The target is a helix-turn-helix domain-containing protein from Bacillus thuringiensis.

Target sequence: MNIYEKSHKLSDSEFKRLIGVQRDTFEEMLQILRKAYAYIHQSRGRKSKLLIEEMLFVTLKYLRQYPTMKELAFEYNVAESTIHRTITWVEDILIRSRKFTLPSRKALVQSNSSIEYV

Starting nanobody (VHH), numbered sequentially along the chain: EVQLVESGGGLVRAGGSLRLSCAASLRDPSRIIFTMGWFRQDPGKEREFVAAISMIDGDTSYPDSVKGRFTISKDNARNAVYLQMNNLKPEDTAVYYCAVSWSYSTKPEEYAYWGQGTQVTVSS

A model of the two together, with the target as the first chain:
């Protein structure tokens, strides 16, 4: 059972405490990422070593807890460069959507949902 | 690095319809067109936002002046957007521009690439 499937056993309160965003926000992020991935790879393309939901979990963990990329690479059994590319790609898509406020030095236009950073 | 080709403009009587098309050509296939939009302009006036669509999730935006009459749609495979313009009024007469943004936006200053425009004329 992957981490996304495990998360379905959590209450919404527990989910927010663990992941750092409300469940509905996480699902909105995930939907956008799945659509962006499909758009890029609609005819052909490089297969990701991580599931899209794993890419999002990695990125949210990085933004919330600031683990090293080496720690994340060990945890997910991938190269450190894969972690770096994953975080960069996920942040880029979420920032460009203008639907979320990410916890970092970057500013976003928030429409429906947000990650708090104050 | 993005070229835009608009088509479908012309002369139509008030109450009529037109369908504008715009196709984008990308040199770098790794880039994602996030938003495509339509703007319009009369000579001597600022460009007015008409419609935008997220190429990612299909979210759309319209100003009140066209809401309910104009519909933007997309074709991701062709990197194309369409503007269906119904119940046209003389005040819709303008040059219509297709534009591309790397982020979701309705603001003309946030669009990076612009087409050359297509004339729409609505007669009484």
């Amino acid at each position: 059972m992957n981490i996304y499937e495990k998360s379905h056993k959590l209450s919404d309160s527990e989910f927010k405490r663990l992941i750092g965003v409300q469940r509905d926000t996480f699902e909105e992020m995930l939907q956008i990422l799945r659509k962006a991935y499909a758009y890029i790879h609609q005819s052909r393309g490089r297969k990701s070593k991580l599931l899209i939901e794993e890419m999002l979990f990695v990125t949210l963990k990085y933004l919330r807890q600031y683990p090293t990329m080496k720690e994340l690479a060990f945890e997910y059994n991938v190269a450190e460069s894969t972690i770096h590319r994953t975080i960069t790609w996920v942040e880029d898509i979420l920032i460009r959507s203008r639907k979320f406020t990410l916890p970092s030095r970057k500013a976003l236009v928030q429409s429906n949902s947000s990650i708090e950073y104050v | 690095e993005v070229q835009l080709v608009e088509s479908g403009g012309g002369l139509v009587r008030a109450g009529g319809s037109l369908r504008l098309s715009c196709a984008a050509s990308l040199r770098d296939p790794s880039r994602i067109i996030f938003t495509m939009g339509w703007f319009r302009q009369d000579p001597g006036k600022e460009r007015e936002f008409v419609a935008a669509i997220s190429m990612i999730d299909g979210d759309t935006s319209y100003p009140d002046s066209v809401k309910g009459r104009f519909t933007i749609s997309k074709d991701n495979a062709r990197n194309a957007v369409y503007l269906q313009m119904n119940n046209l009024k003389p005040e819709d007469t303008a040059v219509y521009y297709c534009a591309v943004s790397w982020s979701y936006s309705t603001k003309p200053e946030e669009y990076a690439y612009w087409g050359q425009g297509t004339q729409v004329t609505v007669s009484s």

All structures and outcomes here are computed, not measured: each edit is judged from a predicted complex and its interface.

Trial 1 makes the edit I33L in the binder's CDR1, and the design ranks worse. I33 only grazes target Y39, yet with leucine there the nanobody can no longer be placed on the target with confidence. So light a contact does not explain the result. Moving the side-chain branch away from the backbone may alter the loop's shape. The starting design stays.

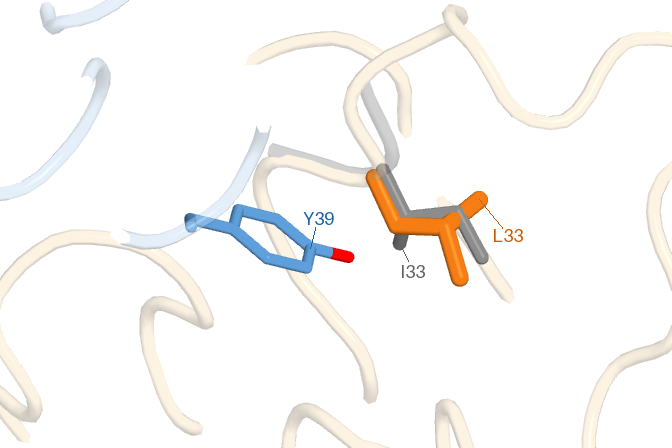
I33L beside target Y39, with the old side chain in gray, the new one in orange and the target in blue. Here and below, any dashes link polar atoms that lie close in one sampled model; the text follows the consensus of the predictions, so the two can differ.

Trial 2 combines I32V and F34Y in CDR1 with S103D in CDR3, and ranks far worse. Beforehand, binder I32 rests against target Y39 and I40 and makes a backbone hydrogen bond to R96. Binder F34 lies on target R96 and S97, and binder S103 also meets R96. The variant has no reliable docked position. A smaller hydrophobic group, an added hydroxyl or a new charge could each disturb this patch, but their effects cannot be separated. None is kept.

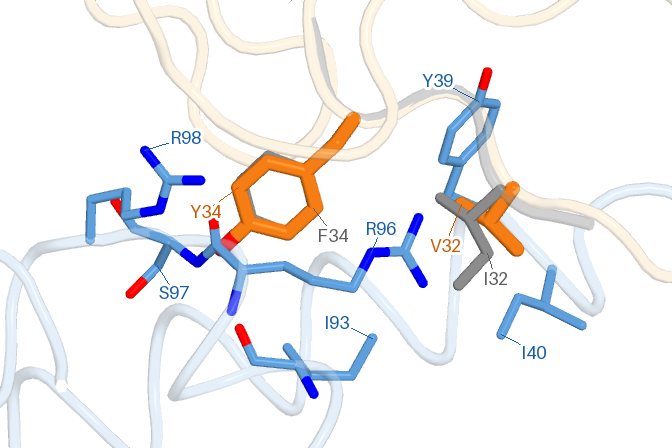
I32V and F34Y laid onto the earlier design's pose, near target Y39, I40, R96 and S97.

In trial 3, I32F, I33V and S103V together rank better. Binder F32 keeps the contacts with target Y39 and I40 and now also presses against I93 and R96, though the backbone hydrogen bond to R96 is gone. Binder V33 gains a backbone hydrogen bond to target Y39, and binder V103 touches target R98 as well as R96. The phenyl ring plausibly covers more of the hydrophobic helix surface, while valine at 103 may suit the carbon stems of the arginines. No single edit can take the credit, and all three carry forward as the best design so far.

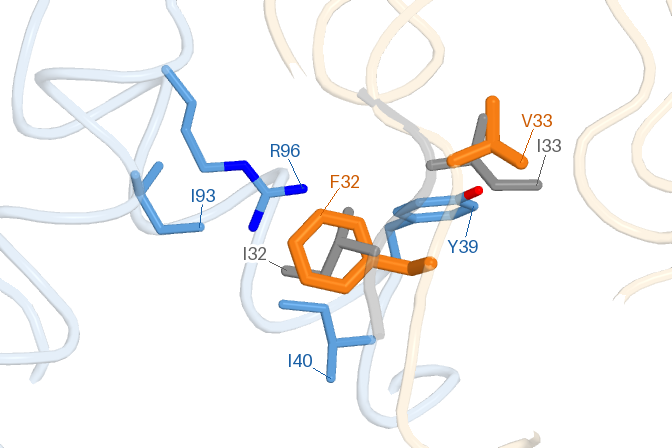
I32F and I33V with target Y39, I40, I93 and R96.

Trial 4 tries F32H alone, which ranks far worse. Binder F32 sits among target Y39, I40, I93 and R96, whereas histidine leaves the prediction without a dependable complex. Histidine is also a flat ring, but smaller and much more polar, which suggests that this site needs hydrophobic surface more than ring shape. F32 stays.

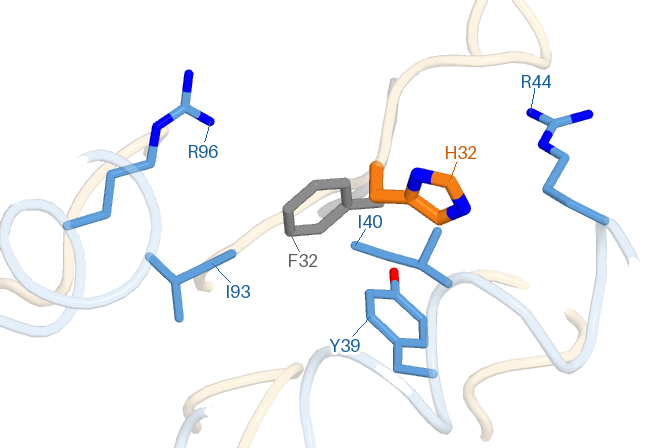
F32H among target Y39, I40, R44, I93 and R96.

With Y104W in CDR3, trial 5 ranks better. Like the tyrosine, binder W104 pairs its backbone with that of target R96 and lies against S97. Its contact with target R98 changes from packing to a backbone hydrogen bond. Elsewhere, binder F32 picks up a backbone hydrogen bond to target R96, while binder V33 loses its bond to target Y39. The larger indole may seat both loops a little differently around this end of the target helix. W104 is carried forward.

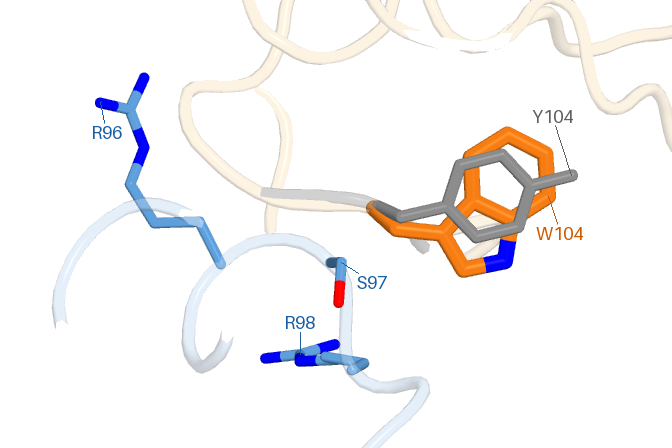
Y104W alongside target R96, S97 and R98.

Trial 6, P108A in CDR3, leaves the ranking about the same. Neither proline nor alanine makes a lasting contact with the target, and the loop apparently does not depend on proline's rigidity here. The best design so far keeps P108.

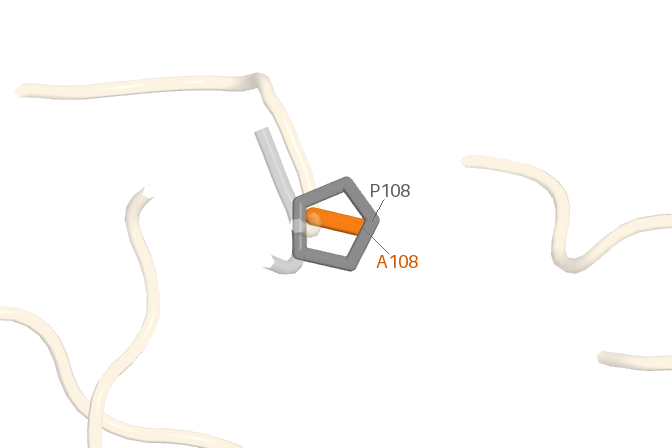
P108A, with no target residue close enough to be drawn.

Trial 7 brings M55L and D57N in CDR2 together with V103T in CDR3, and the result ranks far worse. In the best design so far, binder M55 leans on target Y39, binder D57 forms a salt bridge with target K99, and binder V103 lies against target R96 and R98. The variant's placement is too uncertain to read new contacts. Asparagine removes the charge that the salt bridge needs, threonine swaps a methyl for a hydroxyl, and leucine is less flexible than methionine. Any of these could contribute, and all are dropped.

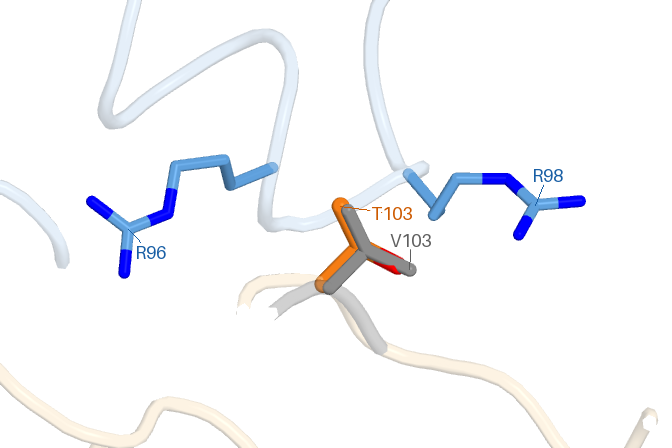
V103T next to target R96 and R98.

F34E, W102E and V103L make up trial 8, which ranks far worse. Before the edits, binder F34 covers target R96 and S97, binder W102 in CDR3 has a backbone hydrogen bond to R96, and binder V103 meets target R96 and R98. Afterward, no trustworthy pose emerges. Glutamates might seem a match for this arginine-rich stretch, but the added charge may not repay the loss of two aromatic side chains. The leucine's share is unknown, and nothing is retained.

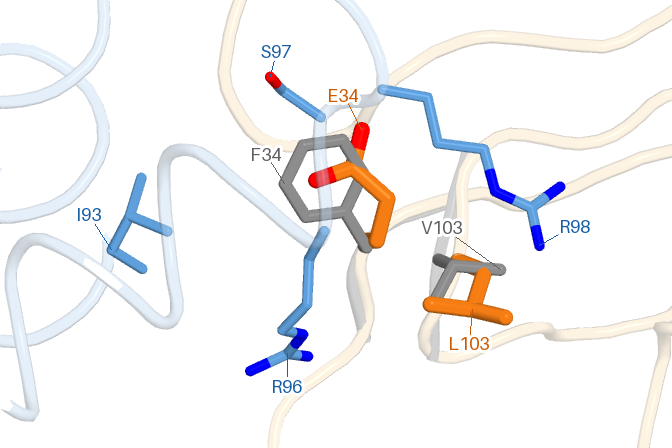
F34E and V103L overlaid on the earlier design's pose, with target I93, R96, S97 and R98.

Trial 9 introduces F32W, F34S and M55Y, and ranks far worse. Binder F32 and M55 share target Y39, and binder F32 and F34 share target R96, but the edited nanobody finds no convincing position. Tryptophan and tyrosine may crowd the space around target Y39, while serine gives up the ring that covers target R96 and S97. Which change matters most is unresolved, and the best design so far stands.

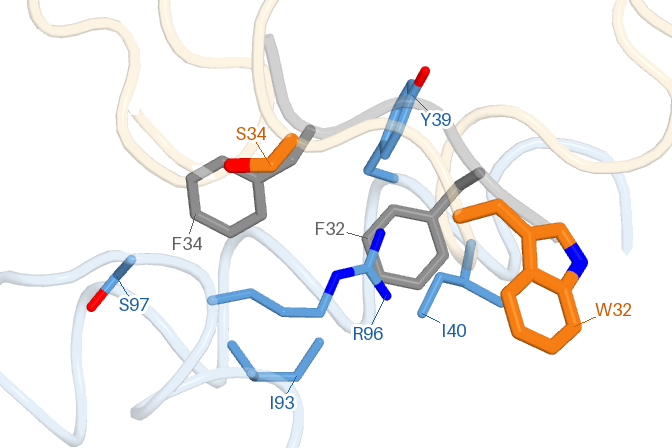
F32W and F34S placed on the earlier design's pose, with target Y39, I40, I93, R96 and S97.

For trial 10, the edits are F32Y, I56T and D57G, and the design ranks far worse. Binder F32 occupies the patch around target I40 and I93, binder I56 in CDR2 rests on target K35, A36 and Y39, and binder D57 pairs with target K99. The variant cannot be docked reliably. Adding hydroxyls at two hydrophobic contacts and deleting a salt-bridging side chain are all plausible costs. The edits are discarded.

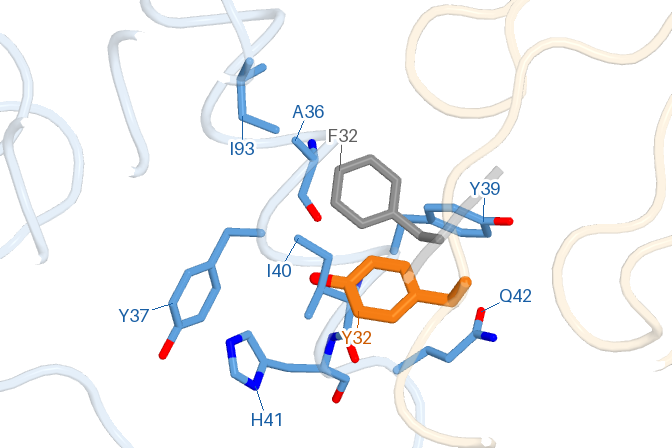
F32Y superimposed on the earlier design's pose, with target residues including A36, Y39, I40 and I93.

Trial 11, with V33Y, V103L and E110Y, ranks far worse. The nanobody shifts on the target. Binder position 33 trades a faint touch on target Y39 for one on R96, and binder L103 still lies against target R96 and R98. In CDR3, the salt bridge from E110 to target R98 disappears, and Y110 only brushes target E116. The lost charge pair is a likely contributor, although it is not tested alone. None of the edits carries forward.

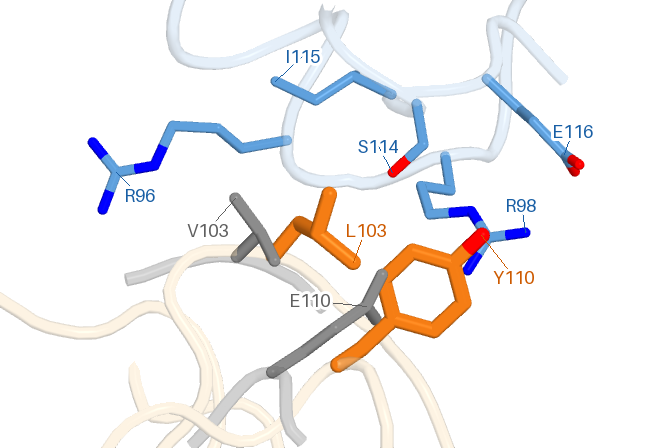
V103L and E110Y with target R96, R98 and S114 to E116.

Trial 12 applies F32I, V33I and V103G, and it ranks far worse. Binder I32 reaches target Y39, I40 and I93 and retains the backbone hydrogen bond to R96, but lacks phenylalanine's packing against that arginine. Binder I33 skims target Y39 just as valine does. Binder G103, with no side chain, loses target R98 and hardly meets R96, and binder W104 comes away from target S97. Thinner packing along target R96 to R98 probably accounts for the drop. F32, V33 and V103 remain.

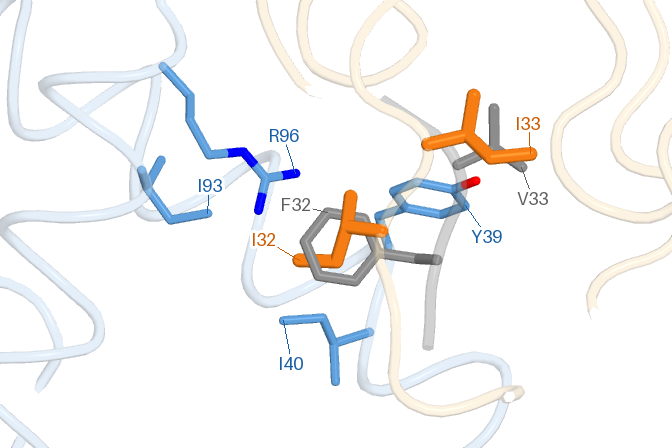
F32I and V33I near target Y39, I40, I93 and R96.

In trial 13, S54N and I56V in CDR2 join S105V in CDR3, and the design ranks better. Binder V56 holds on to target K35 and A36 but no longer reaches Y39. Binder position 54 has no persistent target contact before or after, and position 105 stays at the fringe of target R98. These contacts do not explain the gain, which might come from subtle changes in loop shape. All three edits enter the best design so far.

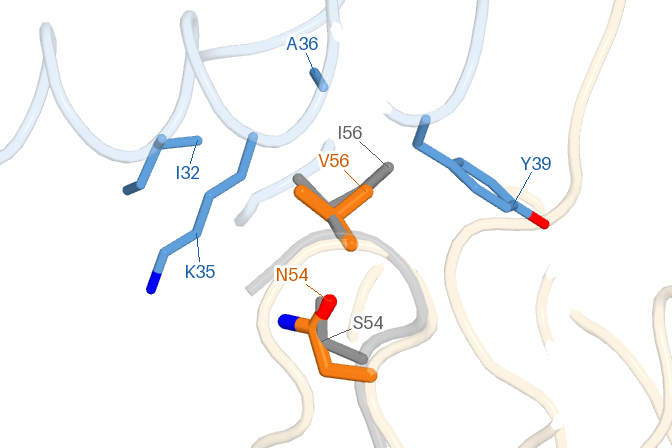
I56V and S54N with the target's I32, K35, A36 and Y39.

The single edit V56Q in trial 14 ranks far worse. Binder V56 sits against target K35 and A36, and with glutamine the predicted complex becomes unreliable. An alanine and the carbon stem of a lysine offer a small nonpolar surface, which likely suits a compact hydrophobic side chain better than a long polar amide. V56 is kept.

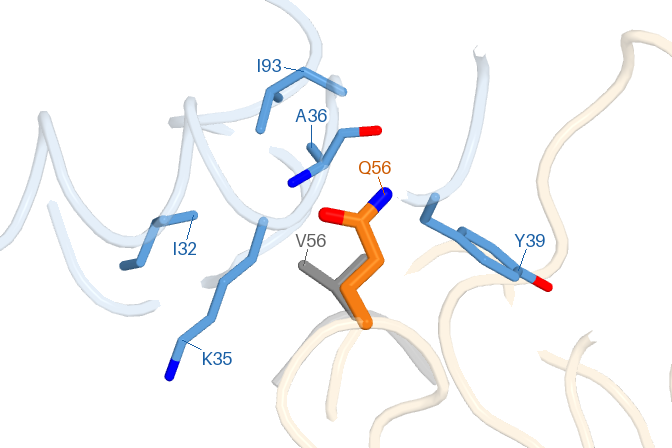
V56Q laid onto the earlier design's pose, near the target's I32, K35, A36, Y39 and I93.

Trial 15 combines S30A and V33E in CDR1 with D59E in CDR2, and ranks far worse. Binder S30 has no stable target contact, binder V33 lightly touches target Y39 and R96, and binder D59 forms a salt bridge with target K99. No clear binding mode is predicted for the variant. A charge at 33 may unsettle CDR1, or the longer acid at 59 may fit the lysine poorly, but the trial cannot distinguish these or clear S30A. The edits are set aside.

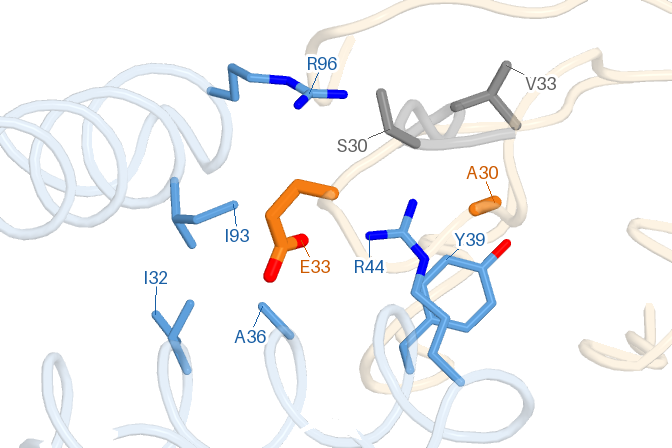
V33E and S30A overlaid on the earlier design's pose, with target residues including Y39, R44, I93 and R96.

With V56I, D57T and W104Y, trial 16 ranks far worse. Binder I56 regains target Y39, but binder T57 loses the salt bridge to target K99 and only grazes the target's I32 and K35. Binder Y104 keeps the backbone pairing with target R96 while losing the packing on S97 and R98. The tyrosine probably contributes, given trial 5, and the missing salt bridge may add to the cost. These edits are not kept.

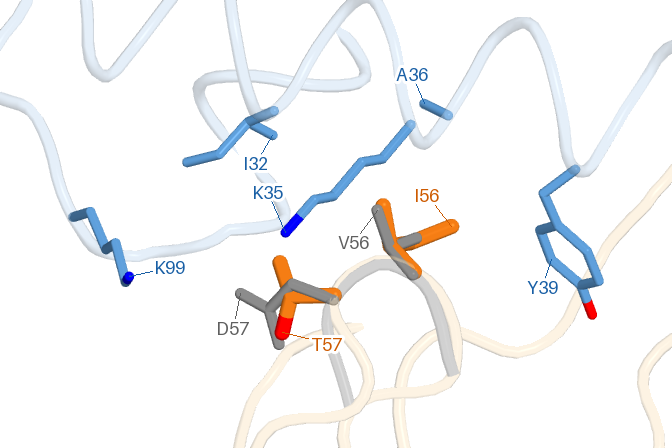
V56I and D57T with the target's I32, K35, A36, Y39 and K99.

The best design overall is the one from trial 13, carrying I32F, I33V, S54N, I56V, S103V, Y104W and S105V. It ranks far better than the start, and its predicted interface is moderately confident.

Final sequence: EVQLVESGGGLVRAGGSLRLSCAASLRDPSRFVFTMGWFRQDPGKEREFVAAINMVDGDTSYPDSVKGRFTISKDNARNAVYLQMNNLKPEDTAVYYCAVSWVWVTKPEEYAYWGQGTQVTVSS

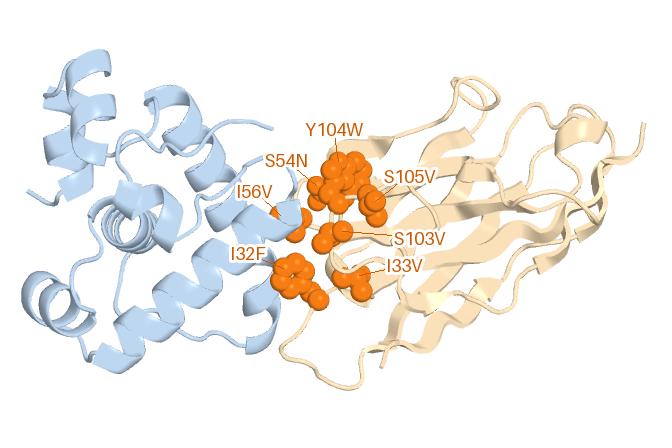
The whole final complex, with the target in pale blue, the binder in pale orange and the side chains that differ from the start as orange spheres.

Against this target, the predictions favor a hydrophobic center accompanied by acidic side chains. In CDR1, they prefer phenylalanine at 32, spanning target Y39, I40, I93 and R96, with V33 beside it and F34 covering target R96 and S97. In CDR2, they favor a compact nonpolar residue at 56 against target K35 and A36. Binder M55 and framework N76 also rest on target Y39, to which framework N79 makes a hydrogen bond, though neither framework position is tested.

In CDR3, W102 and W104 hold target R96 through backbone hydrogen bonds, tryptophan outranks tyrosine at 104, and V103 lies against target R96 and R98. The favored design also keeps its salt bridges, from binder D57 and D59 to target K99 and from binder E110 to target R98.

The clearest things to avoid, each shown by a single edit, are polar histidine at binder position 32, polar glutamine at 56 and, less severely, leucine at 33. Designs that replace F34, M55, W102, V103 or the salt-bridging acids, or put a larger ring at 32, also rank far worse, but that evidence comes only from combined edits.